The surface this binder covers is built mostly from helices, with hydrophobic side chains interspersed with charged ones and several loops alongside. It belongs to a DUF4163 domain-containing protein from Tenacibaculum, and the binder is a 63-residue miniprotein with three helices.

The target, which may be one domain of the full protein: MNKKIIVTLLLSFFFVLKPFSQEKKIEEMYQKCLYNSLHDKGEKLKRINKEFENYLIKEKILKDSSGSSYKKFLNTLHTSKGKVMKFSFTYPYLDSMHGIENGKPIFFKLDSTCVKEIVLNDDFTKHLEKLESLMPKEKTNDLSLVFKNMDTVFSAEDFELDYYKQKFFILLCAYNELVFFEVEDIIKELKNH

The starting binder: MSSFFSFIVESAKELVDELDDDDDDDDNPYVRIIRRFLDAIDDDDVSDDEKIYYIQGLFLVIF

Folding the sequences together gives this model.
């Protein structure tokens, strides 16, 4: 076997694997920090996210649990002009999330030591910049533009991660809320602490 | 809370309270971006449609 061919194949293989693996480390660290901060170490949160995924599959919103299924649906969301798709969700995702820590917001009872270590990581600063870049340049309430940017920036492999699946669920529920409620009523409720 | 928008704004406020230290070492980029969005949401000169835009930012960076 030609030694030059073998070396070339091995080098190409290593280069492809390393950058891809490093790119997802911060997402896994954040999700692990979230799980460890919860009383049950994330068991309810994992169950709720899996139950909601199964619900979306049953409703034909997702084809299956694969990252490709999420990408396909993201494409559908932003090509439908955002306001044409209405989902009558019967799975109580928000209420289920509140039940994890007795009605307290769960995502920010994070272990402050764990979160502080993550925010000091330079990869997290780059990740925040990437997330902020998903916001449209025009200051609009059209969530379909966020889904368009997510479809462009994130791959099917990204949506194999619990971190990105969970982010998708949260945004989908927020999008659906804007279909059923007036913006003015939403903002008024925010001011009525 | 009856909405995801209220949920995320309250969560963001709690997260900033947990992470924020008004000492000289509050150079936390996560706290800074969240505070920037919360300030815009509380600003009476920012329209309701623009407030939703900044709440989208909270969903993106927190979850």
């Amino acid at each position: 076997m030609n030694k030059k061919i073998i070396v070339t194949l091995l080098l190409s293989f290593f280069f492809v694997l390393k950058p891809f693996s490093q790119e997802k480390k911060i997402e896994e660290m954040y999700q692990k920090c979230l799980y460890n901060s919860l009383h049950d170490k994330g068991e309810k949160l994992k169950r709720i996210n899996k139950e909601f995924e199964n619900y979306l599959i049953k409703e034909k919103i997702l084809k299956d649990s694969s990252g490709s299924s999420y990408k396909k649906f993201l494409n559908t969301l932003h090509t439908s002009k955002g306001k044409v798709m209405k989902f009558s969700f019967t799975y109580p995702y928000l209420d289920s999330m509140h039940g994890i820590e007795n009605g307290k917001p769960i995502f920010f009872k994070l272990d402050s030591t764990c979160v502080k270590e993550i925010v000091l990581n330079d990869d997290f600063t780059k990740h925040l910049e990437k997330l902020e870049s998903l916001m449209p340049k025009e200051k609009t309430n059209d969530l379909s533009l966020v889904f368009k940017n997510m479809d462009t920036v994130f791959s099917a492999e990204d949506f194999e991660l619990d971190y990105y699946k969970q982010k998708f669920f949260i945004l989908l529920c927020a999008y659906n809320e804007l279909v059923f409620f007036e913006v003015e009523d939403i903002i008024k409720e925010l001011k009525n602490h | 809370m009856s909405s995801f928008f209220s949920f995320i704004v309250e969560s963001a406020k709690e997260l900033v309270d947990e992470l924020d230290d008004d000492d000289d070492d509050d150079d936390n980029p996560y706290v800074r971006i969240i505070r920037r969005f919360l300030d815009a949401i509380d600003d009476d000169d920012v329209s309701d449609d623009e407030k939703i835009y900044y709440i989208q930012g909270l969903f993106l960076v927190i979850f």

All structures and binding effects here come from computed models of the complex, and nothing is measured. Each candidate makes one edit to the parent, the best design so far, and is compared with it.

Q: What does Y54->F do in the binder's third helix?

A: It is predicted to be harmless. Without its hydroxyl, the ring gives up a hydrogen bond to the target's K139 and rests against that lysine instead, apparently an even trade. The starting design remains the parent.

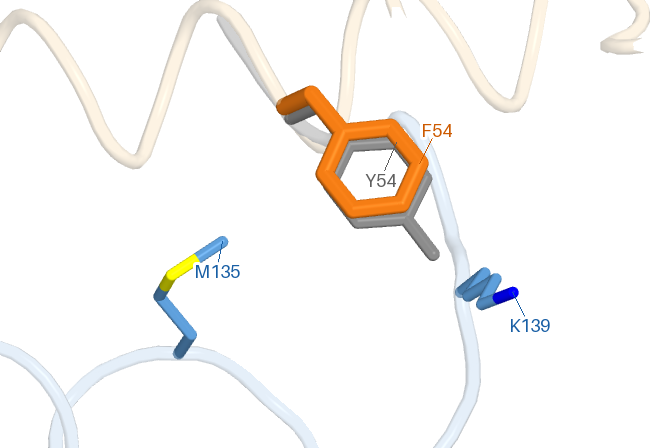
Y54->F beside M135 and K139, with the old side chain gray, the new one orange and target residues blue. These views use one predicted model apiece and draw its polar contacts as dashes; only those that persist from model to model count as bonds in the text.

Q: How does S2->R, in the binder's opening loop, fare?

A: Predicted binding is about the same, and the edit is not kept. Serine only grazes the target's L94, E177 and E189, and arginine does no more with L94, H98 and E189. The added charge finds no steady partner.

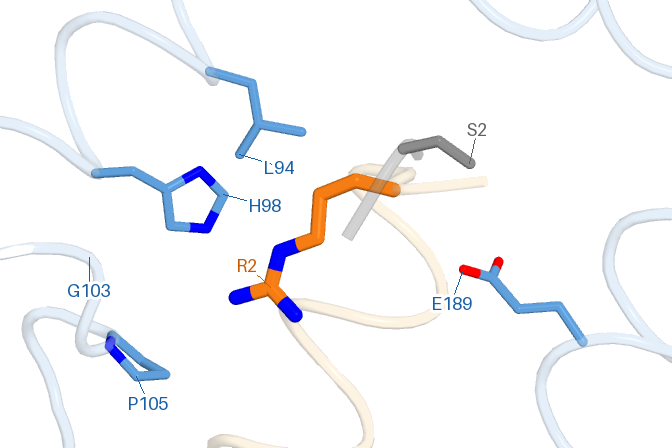
S2->R with the target's L94, H98 and E189.

Q: What about I52->L in the third helix?

A: This candidate is a poorer predicted binder and is dropped. Leucine still meets the target's N141, L178 and V183 but loses I187, and the binder's F4 slips off the target's Y93 and C173. The two side chains are the same size, so branching may be what matters.

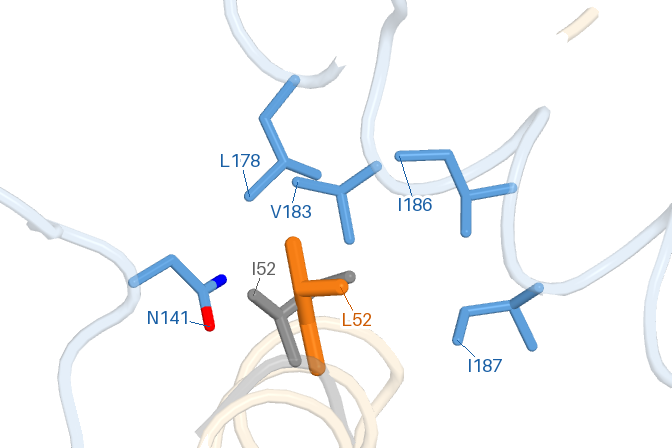
I52->L among the target's L178, V183 and I187.

Q: What happens with F37->I in the second helix?

A: It is expected to hurt badly, so the parent stands. Phenylalanine lies against the target's M135, while isoleucine makes no lasting contact with the target. The ring probably supplies reach and a broad face for methionine that the shorter side chain lacks.

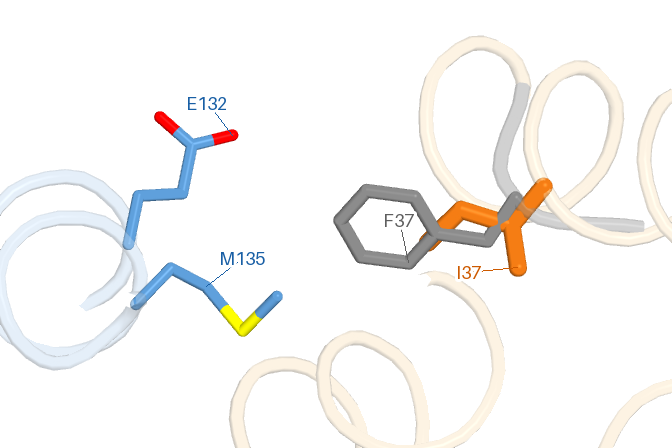
F37->I near the target's E132 and M135.

Q: And Y53->R, in the third helix?

A: The edit is computed to be unfavorable and is left behind. Tyrosine spreads across the target's M135, P136, K139 and T140 and hydrogen-bonds to the P136 backbone. Arginine keeps that bond and adds one to the E138 backbone, but packs only on P136. The extra bond seemingly cannot replace the lost packing.

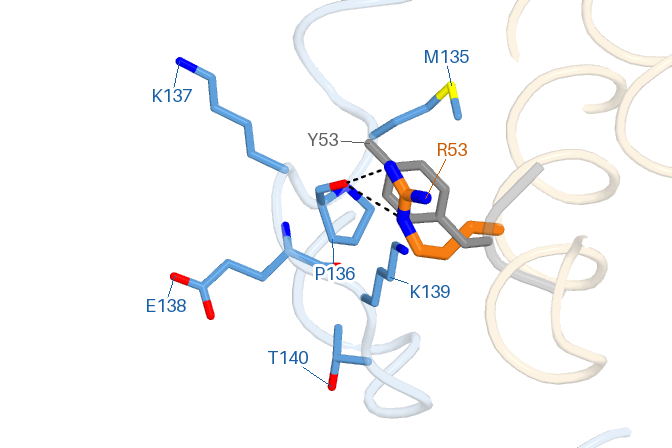
Y53->R along the target's stretch from M135 to T140.

Q: What comes of D49->E, in the same helix?

A: The computed effect is neutral, and the parent is unchanged. Aspartate hydrogen-bonds to the target's N141, whereas the longer glutamate loses that bond and sits near the like-charged E184. Both sound costly, so the contacts do not explain the tolerance.

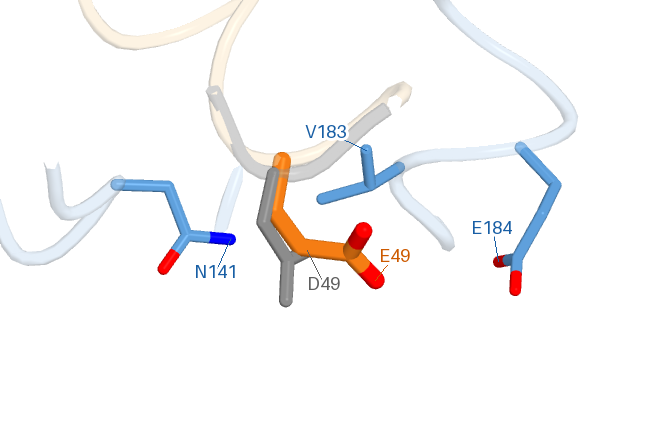
D49->E with the target's N141 and E184.

Q: How does E50->Y, one position along, turn out?

A: It is predicted to destabilize the complex severely and is discarded. Glutamate both lies against the target's K139 and forms a salt bridge with it, while tyrosine keeps only the packing. Losing the charge pair is a likely cause, though the binder's F4 and F7 also lose contacts in the first helix.

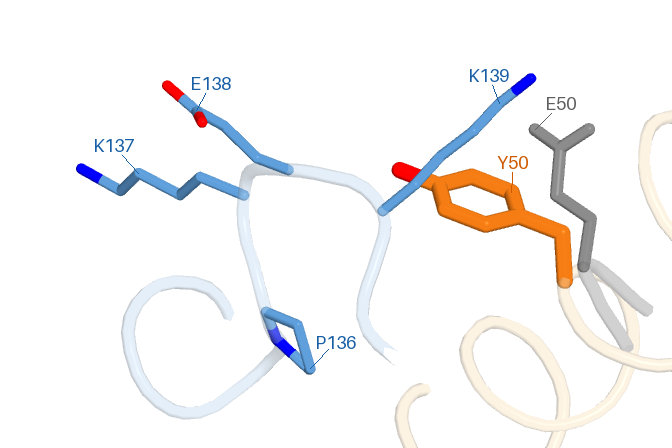
E50->Y beside the target's E138 and K139.

Q: What does S6->A do in the first helix?

A: It is expected to make little difference, and the parent stays. Both serine and alanine merely brush the target's E189 and L190, so the hydroxyl appears to contribute little.

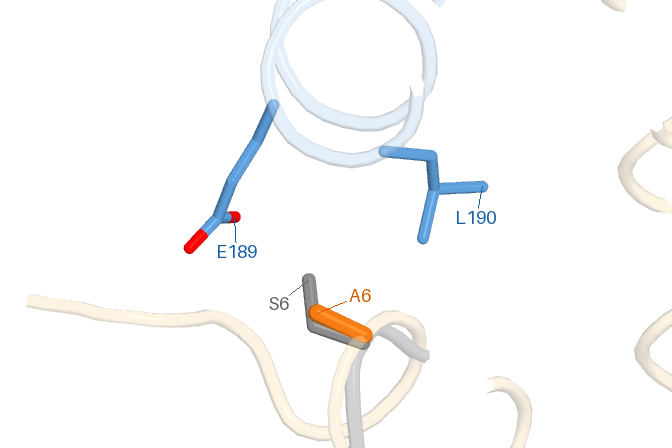
S6->A next to the target's E189 and L190.

Q: What about F59->I, late in the third helix?

A: This candidate is a better predicted binder and becomes the parent. Phenylalanine contacts the target's I170, L171 and A174, and isoleucine keeps I170 and L171. The binder's F4 now reaches A174, while its S2 hydrogen-bonds to the target's E177 and meets F181. A smaller hydrophobic side chain may leave the first helix room to settle, although some of that helix's earlier contacts go.

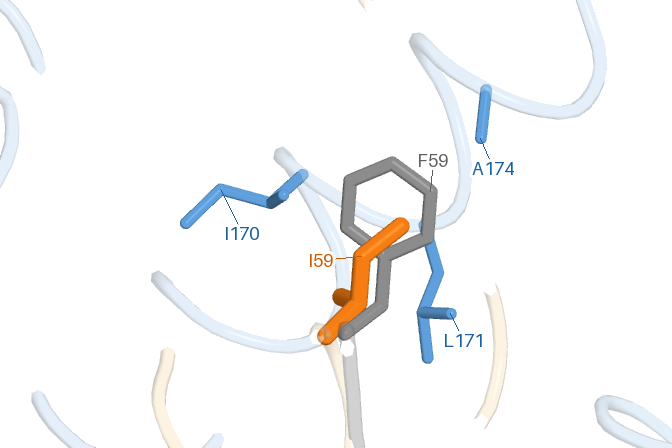
F59->I against the target's I170, L171 and A174.

Q: On this parent, how does I52->V fare?

A: Predicted binding hardly moves, and the edit is not adopted. Like leucine, valine holds the target's N141, L178 and V183 and loses I187, so that loss alone cannot explain leucine's result. Valine shares isoleucine's branch next to the backbone, which may suit the site, though the two edits are tested on different parents.

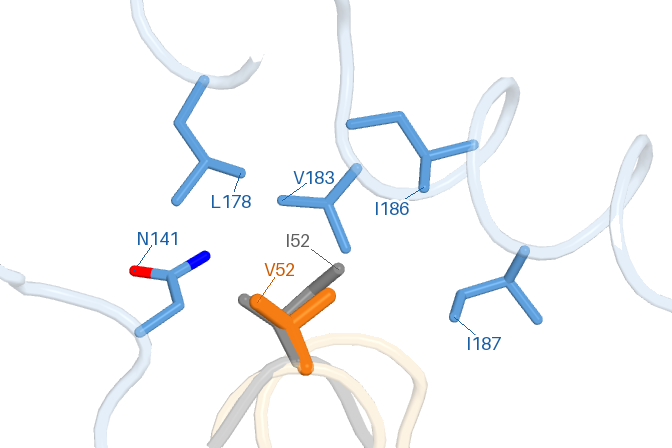
I52->V among the target's L178, V183 and I187.

Q: What happens with F5->V in the first helix?

A: It is computed to be strongly unfavorable, so the parent holds. The ring spans the target's A174, E177, L178 and I186. Valine retains only I186 and picks up L190, probably leaving a largely hydrophobic hollow underfilled.

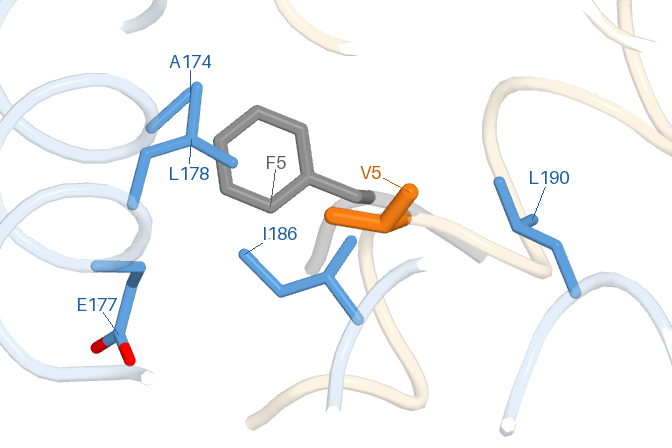
F5->V with the target's A174, L178, I186 and L190.

Q: What does Y53->Q do in the third helix?

A: It is predicted to stabilize the complex, and it joins F59->I in the new parent. Glutamine gives up tyrosine's packing on the target's M135, K139 and T140, but keeps P136, gains L143 and moves its hydrogen bond to the T140 backbone. Elsewhere, the binder's D44 forms a salt bridge with the target's K191. A ring is evidently not required, and the compact amide may fit this loop in a way that arginine, which misses L143, does not.

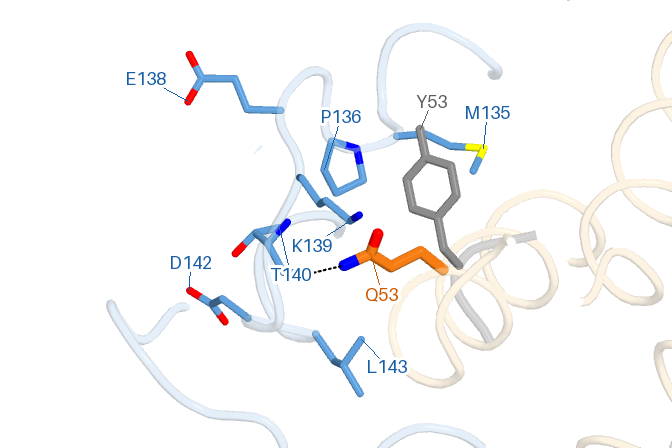
Y53->Q with the target's P136, T140 and L143.

Q: How does F5->S turn out in the first helix?

A: It is expected to hurt a great deal and is not carried forward. Phenylalanine's packing on the target's A174, L178 and I186 dwindles to glancing contact at most, and the neighboring binder residue F4 loses several partners too. Together with valine, this suggests the site needs hydrophobic bulk.

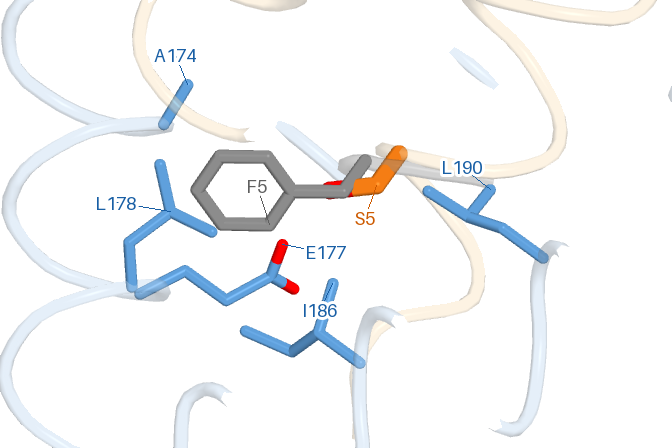
F5->S facing the target's A174, L178 and I186.

Q: What about S2->H in the opening loop?

A: The edit is predicted to be harmless but brings no gain, so serine stays. Its hydrogen bond to the target's E177 and its contact with F181 give way to light touches on L94 and E177. As with arginine, this end of the chain seems forgiving.

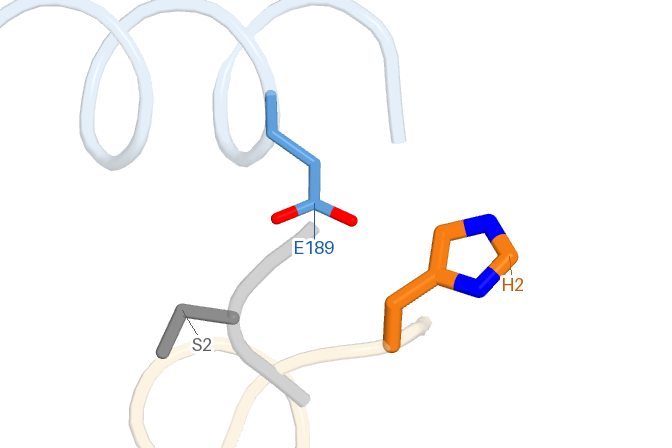
S2->H near the target's E189, with the old binder laid onto the new pose.

Q: What comes of Q56->M in the third helix?

A: The result is a poorer predicted binder, and the parent is retained. Both side chains lie against the target's L171, but only glutamine hydrogen-bonds to the L143 backbone. Methionine has no donor to offer, which plausibly explains the cost even in hydrophobic surroundings.

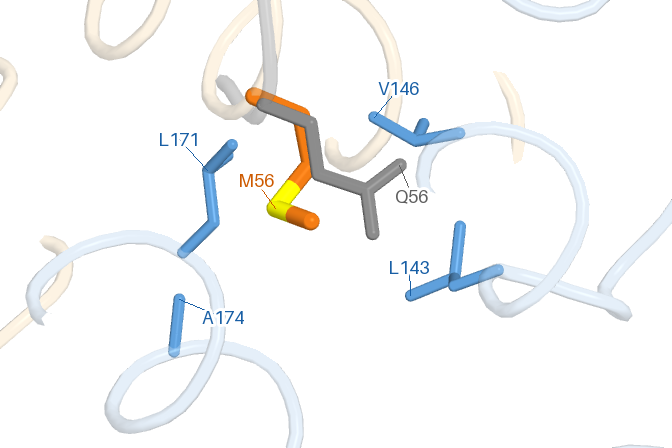
Q56->M with the target's L143 and L171.

Q: And G57->W, at the next position?

A: It is predicted to be harmful and is set aside. Glycine scarcely reaches the target's M135, while tryptophan covers L131, E132, L134 and M135 and hydrogen-bonds to the L131 backbone. However, the binder's F37 loses the target's E132 and its Q53 loses P136. The large ring may be crowding out better-fitting neighbors.

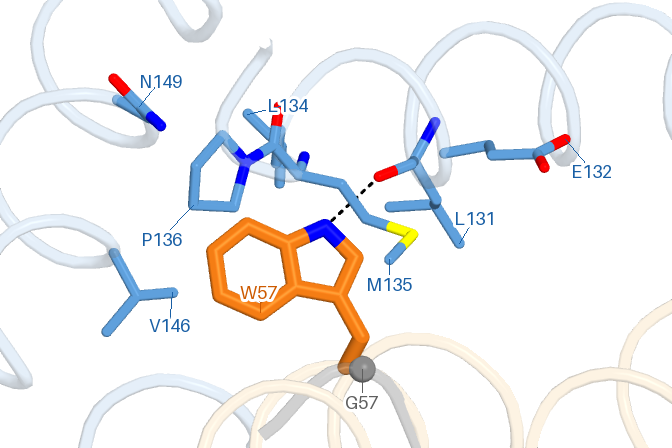
G57->W against the target's L131, E132, L134 and M135.

Q: What does F4->R do in the first helix?

A: It is computed to be highly unfavorable and is not kept. Phenylalanine nestles among the target's Y93, L94, I170, C173, A174 and E177. Arginine packs only on L94 and E177, forming salt bridges with D95 and E177. Those charge pairs apparently cannot make up for vacating a mostly hydrophobic pocket.

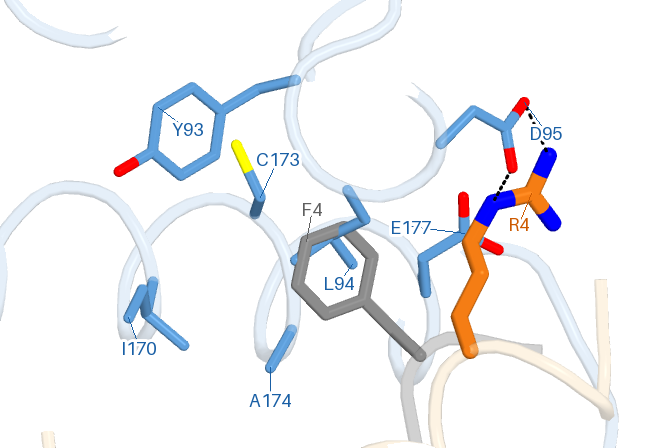
F4->R with the target's Y93, L94, D95, I170 and E177.

The best design overall carries F59->I + Y53->Q. It is a far better predicted binder than the start, with a confidently modelled interface.

Its sequence: MSSFFSFIVESAKELVDELDDDDDDDDNPYVRIIRRFLDAIDDDDVSDDEKIQYIQGLILVIF

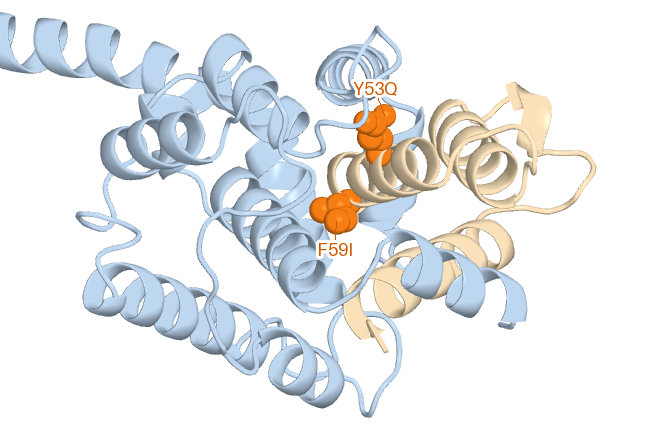
The whole final complex, with the target pale blue, the binder pale orange and the side chains that differ from the start as orange spheres.

The predictions for this target favor large hydrophobic rings at three binder positions: F4 in the pocket lined by the target's Y93, L94 and I170, F5 over A174, L178 and I186, and F37 against M135. In the binder's third helix, they favor isoleucine over phenylalanine at 59, facing the target's I170 and L171, and isoleucine or valine at 52.

Along the target's loop from P136 to L143, the models prefer well-placed polar groups: binder glutamines at 53 and 56 that hydrogen-bond to the backbone, and a glutamate at 50 beside the target's K139, although the final model shows that pair only packing. Binder positions 2, 6, 49 and 54 tolerate the edits tried.

The changes to avoid, by these predictions, are shrinking or charging the anchoring rings, leucine at 52, arginine at 53, a nonpolar replacement for Q56, tyrosine at 50 and a bulky residue in place of G57.